Design review of a nanobody against a bacterial toxin

The target was a bacterial toxin, or possibly one domain of it, with this sequence: MIANLLEVNQIKLSIQSKKNEVINFLEKLNAILCDNDFNADTDIILIRKKKKKEEEPFSTPYTLLDLDYDVSDVINRLKELTLEEYAETLIDKDDLNPPLLFVFGKELKEKQIYVKVKVKGNRRKHVLCVSFHYAKEKMSFPYA

The starting nanobody had this sequence: EVQLVESGGGLVQAGGSLRLSCVASGIGASLNAMAWYRQPPGNERDWVATIFGEFTFYADSVKGRFTVSRDNAKNTLYLQMNSLEPEDTATYYCWDYYNEIWGQGTLVTVSS

This is the structural model for those sequences.
């Protein structure tokens, strides 16, 4: 039974990707999202992790409700991501075959949205948006 | 157009040492996020070690015996393997996390 399941803190390590590494990721991301055959039901997964009550305002479910956003709104914000909005690159050292996680920040109505996203798959790549929520702490952007 | 080429494999007695090399080449080559995997005969690829910026981390089975490192001037990733055991016998591959490519592999055989 997973009643009251809280997000388990995974050990994540952070680095700064080089500009070309971020640009290449954004190209892969947009190749999927802007494909004429893009299908939101299969080509993007949005993770809606709940958090502890004190952290709930910084959860994806809370943020989407507060913004009145559906998946199409999230897709549009992902299409808008730029090098200047890049924050950091993460790896989960406890996941044996982790793809890299790219973190961006978007400014919306004087609040920052923490966006954590990766691209997965071999033949048919898809987008996994792991986080789309109000930032708990002020984000920094090395290429802004 | 990034390419990874492993070398340094061979036959070694149990208890011995080898150093594997993985040379990265081509436009967009980077050693910032790299890993070593191994595929024992007849088995799937298993993760061995990762270098991620200044962090390194290892599978439990090799911790304390293997060391991953890089030389950015030579565009080369290394795996120093000490105290080799017969169960370390495998084809070793390097993996580039950014470009999502594998090298061709280098065979390590550890005899008892």
């Amino acid at each position: 039974m997973i009643a009251n399941l809280l997000e388990v803190n995974q050990i994540k390590l952070s680095i700064q990707s080089k500009k070309n590494e971020v640009i290449n990721f954004l190209e892969k991301l947009n190749a999927i999202l802007c494909d004429n055959d893009f299908n939101a039901d299969t080509d993007i997964i949005l993770i809606r992790k709940k958090k502890k009550k004190e952290e709930e305002p910084f959860s994806t479910p809370y943020t989407l409700l507060d913004l009145d956003y559906d998946v199409s709104d999230v897709i549009n914000r992902l299409k808008e991501l730029t090098l200047e909005e890049y924050a950091e690159t993460l790896i989960d050292k406890d996941d044996l075959n982790p793809p890299l996680l790219f973190v961006f920040g978007k400014e919306l109505k004087e609040k920052q949205i923490y966006v954590k996203v990766k691209v997965k798959g071999n033949r048919r790549k898809h987008v996994l948006c792991v986080s789309f929520h109000y930032a708990k702490e002020k984000m920094s952007f090395p290429y802004a | 157009e990034v390419q990874l080429v492993e070398s340094g494999g061979g036959l070694v007695q149990a208890g011995g040492s080898l150093r594997l090399s993985c040379v990265a080449s081509g436009i967009g080559a980077s050693l910032n996020a790299m890993a070593w995997y191994r595929q024992p005969p007849g088995n799937e690829r298993d993760w061995v070690a990762t270098i991620f910026g200044e962090f390194t981390f290892y599978a439990d089975s090799v911790k304390g015996r293997f060391t991953v490192s890089r030389d950015n001037a030579k565009n080369t990733l290394y795996l120093q393997m000490n105290s080799l055991e017969p169960e370390d016998t495998a084809t070793y591959y390097c993996w580039d996390y950014y470009n999502e490519i594998w090298g061709q592999g280098t065979l390590v055989t550890v005899s008892s």

All structures and binding outcomes described here were predicted by computation, and none came from an assay.

The short version for the first design, Y98F: binding was predicted to be worse. In the binder's CDR3, Y98 had hydrogen-bonded to target S17 and E21 while resting against those residues, L100 and F102. Phenylalanine kept the packing but lost those bonds, along with a backbone hydrogen bond to target K28. The side chains differ only by a hydroxyl, so that group probably helped anchor the loop. The starting sequence remained the working design.

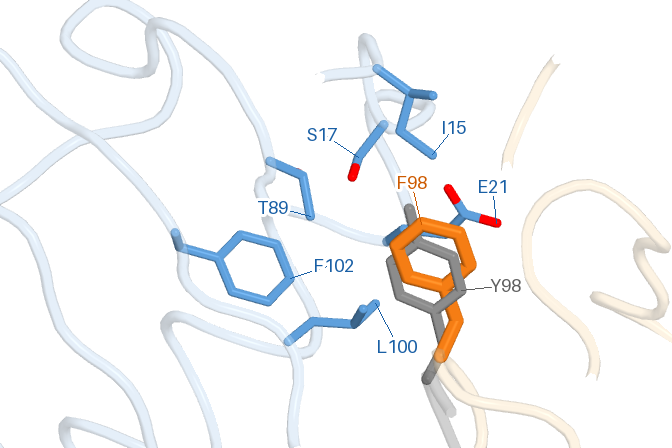
Y98F near target S17, E21, L100 and F102, with the old side chain in gray, the new one in orange and target residues in blue. Only one of the repeated predictions is pictured each time, with dashes for its possible hydrogen bonds; the text counts only contacts that most of the models share.

A33Y, in CDR1, left the nanobody a much weaker binder in the prediction. The small alanine had sat against target L100, and with tyrosine the complex could not be modelled reliably. There may have been too little room for an aromatic ring.

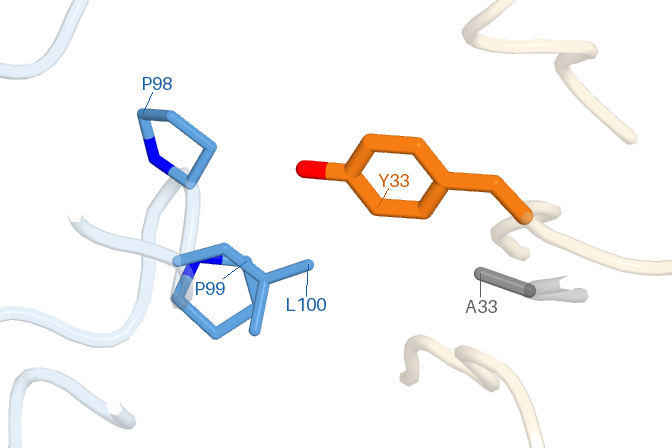
A33Y beside target P98, P99 and L100.

In terms of predicted binding, F57D was a large step backward from the working design. F57, in CDR2, had lain against target L13 and K93. Aspartate formed a salt bridge with K93 but gave up L13, and binder F55 lost contact with target I15. A charge pair was apparently a poor exchange for the ring's nonpolar surface.

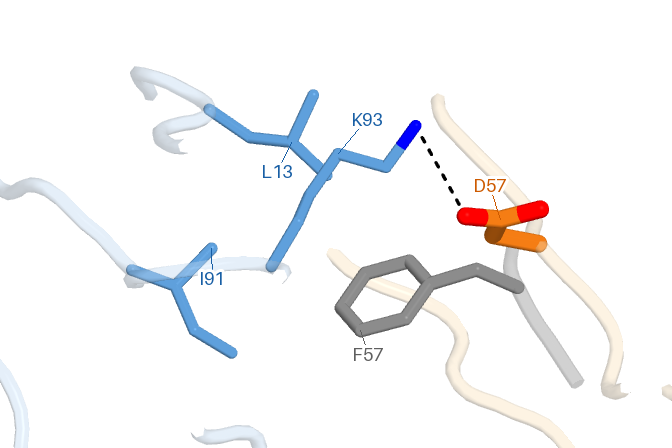
F57D with target L13, I91 and K93.

With G28D in the binder, the complex was expected to be far less stable. This CDR1 glycine had made no consistent contact with the target, and the variant had no dependable binding geometry, so the contacts did not explain the loss. One possibility was that the loop needed a backbone shape that glycine adopts more easily than aspartate.

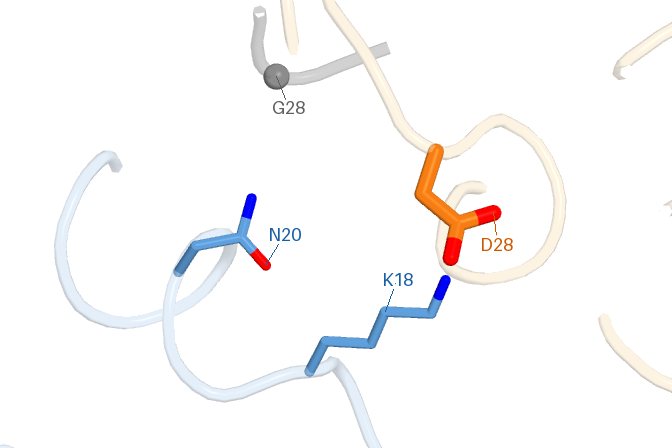
G28D laid onto the earlier design's pose, near target K18 and N20.

The N99W variant was predicted to engage the target more strongly than the working design did. N99, in CDR3, had only grazed target K28, whereas tryptophan settled against N24 on the same helix. Nearby, binder Y98 gained a backbone hydrogen bond to target N24, binder E100 a salt bridge with target K28, and binder Y97 a contact with target P99. Binder F52, F55 and Y97 lost their respective contacts with target L13, I15 and I91. A closer fit of CDR3 along the helix seemed to outweigh those losses, and N99W was carried into the working design.

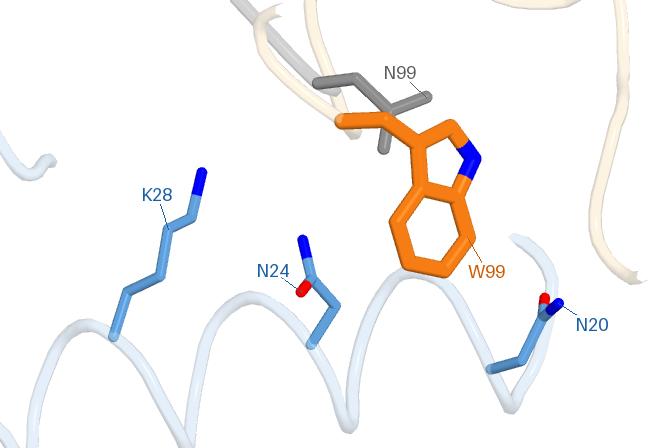
N99W alongside target N20, N24 and K28.

For G53Y, the short version was much worse predicted binding. G53, in CDR2, had just brushed target I15. Tyrosine packed against I15 and hydrogen-bonded to target E21, while binder F57 and Y97 picked up target L96 and P98, respectively. However, binder A33 lost target L100 and binder F52 lost target S14. The added bulk may have shifted how the nanobody sat, at a cost the new contacts could not repay.

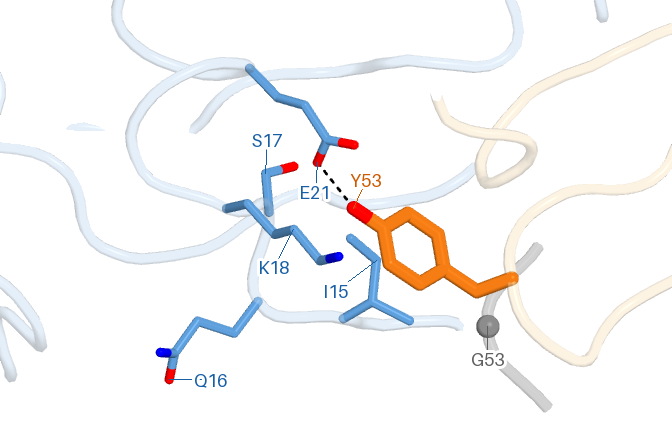
G53Y among target I15, S17, K18 and E21.

Y97R left the nanobody a far weaker binder, as modelled. The CDR3 tyrosine had rested on target P99 and L100. Arginine kept L100, traded P99 for target N97, and hydrogen-bonded to N97 and the backbone of target P98. Elsewhere, the working design's hydrogen bond from binder N32 to target E21 disappeared. This proline and leucine surface appeared to suit a flat ring better than a flexible, charged chain.

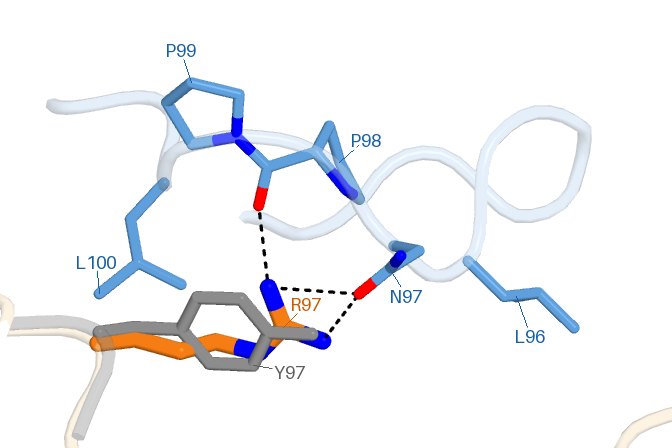
Y97R against the target stretch from L96 to L100.

As far as computed binding went, F55R was a step back. The CDR2 phenylalanine had touched target L13, and arginine lay against target I11 instead. Binder F57 also came off L13, and binder N32 lost its bond to target E21. The likely lesson was that L13 was best covered by nonpolar side chains.

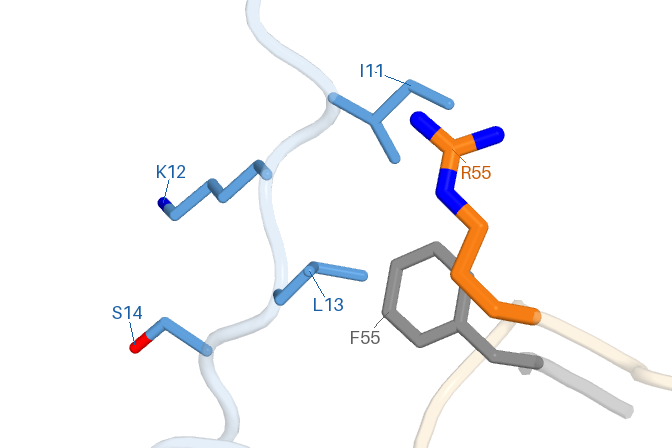
F55R next to target I11, K12, L13 and S14.

Once the binder acquired Y98I, the complex was predicted to be less stable. Isoleucine preserved the backbone hydrogen bonds to target N24 and K28 and still met target E21 and L100, but it no longer reached S17 or F102. Binder S30 gained a contact with target K18, while binder N32 lost its bond to target E21. A shorter, branched side chain seemed unable to span the site as tyrosine had, and it offered no hydroxyl for S17.

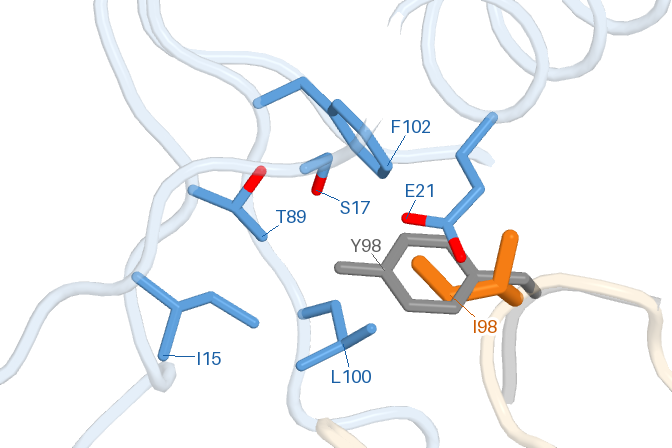
Y98I with target S17, E21, L100 and F102.

The Y98W variant was modelled as engaging the target far less strongly than the working design did. No trustworthy placement emerged to compare with tyrosine's contacts on target S17, E21, L100 and F102. Being aromatic was apparently not enough here, and the larger ring system may not have fitted.

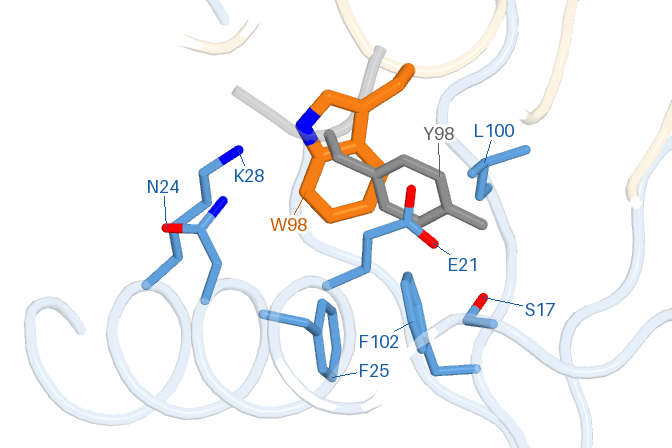
Y98W amid target S17, E21, N24, F25, L100 and F102.

In short, F52H was predicted to bind much worse. F52 had been the center of the CDR2 contact, lying across target S14, I15, T89, L90, I91 and L100. The histidine variant could not be positioned with any certainty. A smaller, more polar ring was probably a poor match for this largely hydrophobic patch.

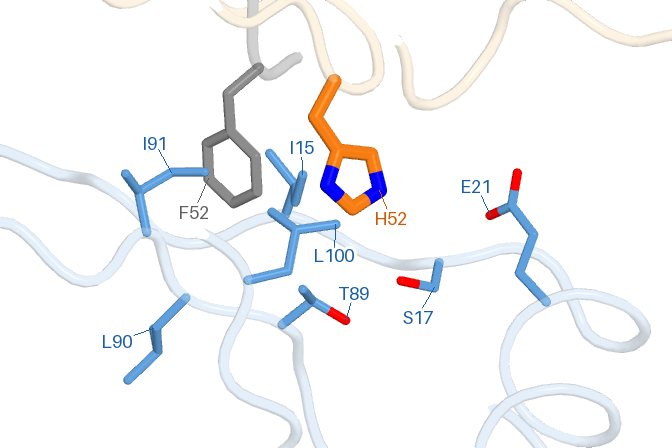
F52H facing target I15, T89, L90, I91 and L100.

S30V made for a weaker binder in the calculation. The CDR1 serine had hydrogen-bonded to target E21, which valine's side chain cannot do. Valine leaned on target K18 instead, and binder F52 lost contact with target S14. As with Y98F, a hydroxyl directed at E21 appeared to be worth keeping.

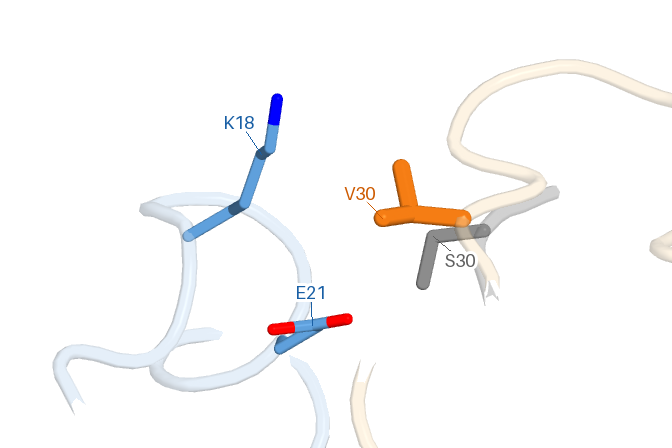
S30V near target K18 and E21.

For predicted binding, F57S was a setback relative to the working design. There, F57 had covered target L13 and I91, while serine made no lasting contact. A new backbone hydrogen bond from binder G28 to target N20 did not make up the difference. Together with F57D, this suggested that the position needed a large nonpolar surface.

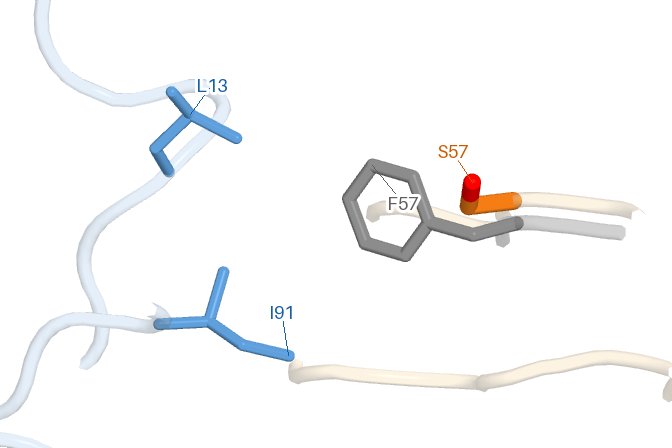
F57S beside target L13 and I91.

With the binder carrying Y98T, the complex was expected to be much less stable. Threonine touched only target E21, giving up S17, L100 and F102 as well as the backbone hydrogen bonds to target N24 and K28. Binder F52 regained target L13, but binder N32 lost its bond to target E21. Isoleucine had kept L100 and the backbone bonds, which may explain its smaller penalty.

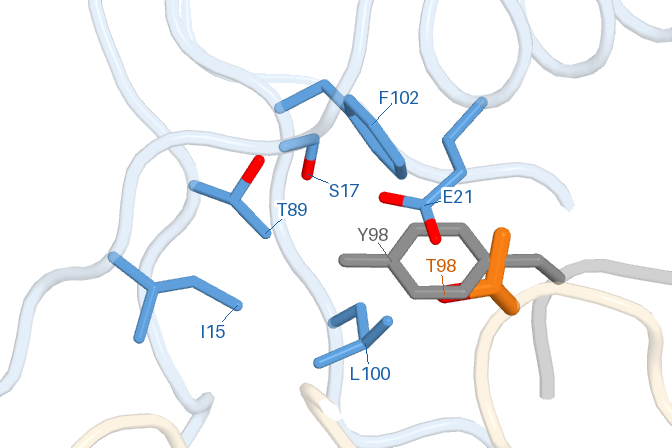
Y98T with target S17, E21, L100 and F102.

The Y97N variant was predicted to hold the target less strongly than the working design did. Asparagine stayed on target L100 but lost the tyrosine's contact with target P99. Like Y97R, this pointed to the value of a broad ring against that target loop.

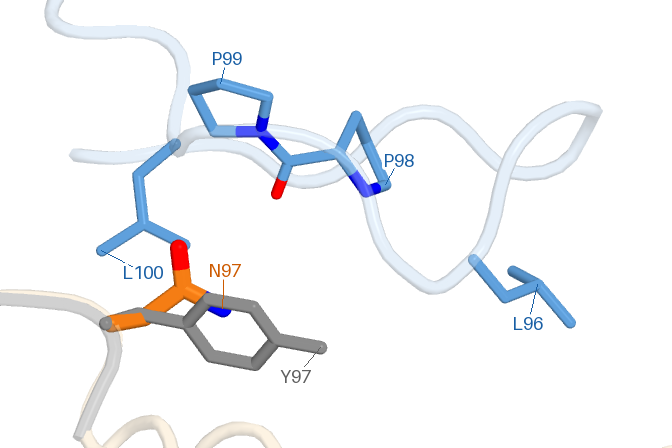
Y97N by target L96, P98, P99 and L100.

The short version for N32R: little or no predicted change in binding. N32, in CDR1, had hydrogen-bonded to target E21. Arginine made a salt bridge with E21, lay along target K18 and hydrogen-bonded to the backbone of target Q16. The cost of ordering and desolvating a long, charged side chain may have cancelled these gains. The working design kept N32.

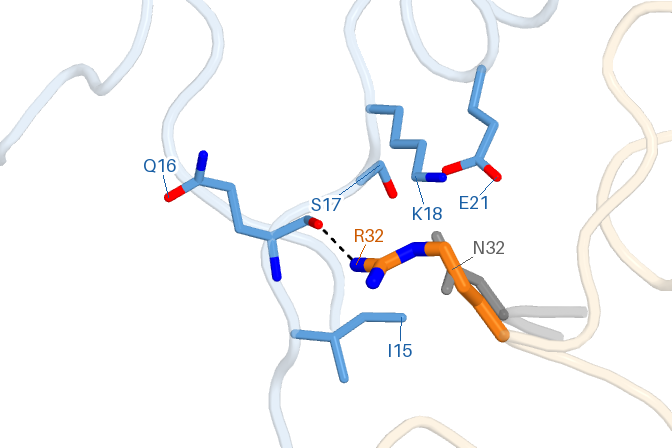
N32R with target Q16, K18 and E21.

F57W left the nanobody a stronger binder in the prediction. Tryptophan kept phenylalanine's contacts with target L13 and I91 and extended to target K93. Binder F52, F55 and Y97 recovered their respective contacts with target L13, I15 and I91, although binder A33 lost target L100 and Y97 lost target P99. The larger ring probably covered the hydrophobic patch more fully, consistent with the losses for aspartate and serine. F57W joined the working design.

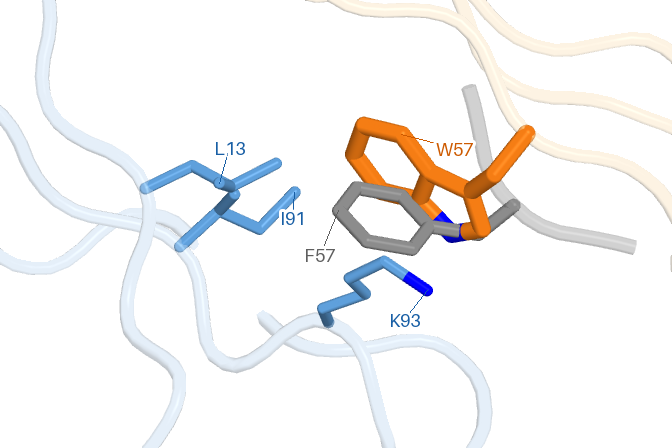
F57W with target L13, I91 and K93.

The best design overall was F57W/N99W, which had a confidently modelled interface and was predicted to bind far better than the starting nanobody. Its sequence was: EVQLVESGGGLVQAGGSLRLSCVASGIGASLNAMAWYRQPPGNERDWVATIFGEFTWYADSVKGRFTVSRDNAKNTLYLQMNSLEPEDTATYYCWDYYWEIWGQGTLVTVSS

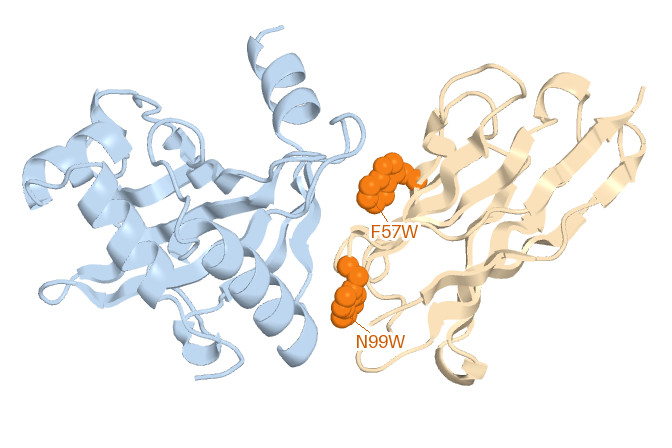
The whole final complex, with the target in pale blue, the binder in pale orange and the F57W/N99W side chains as orange spheres.

Taken together, the predictions favored aromatic cover over the target's hydrophobic strands around L13, I15 and I91. Binder F52 lay at the center, supported by F55 and a tryptophan at 57, and every polar or charged replacement tried at these positions was unfavorable. In CDR3, they favored tyrosine at 97 against target I91 and L100, and tryptophan at 99 against target N24, with binder E100 paired to target K28 and K125. At binder position 98, tyrosine outperformed phenylalanine, isoleucine, tryptophan and threonine, probably because it combined a ring sized for target L100 and F102 with a hydroxyl for S17 and E21.

Around target E21, the predictions favored hydrogen-bond donors on the binder: serine at 30, and either asparagine or arginine at 32. They argued against bulky rings at binder A33 and G53, against aspartate at G28, and against giving up aromatic packing for a new salt bridge or hydrogen bond.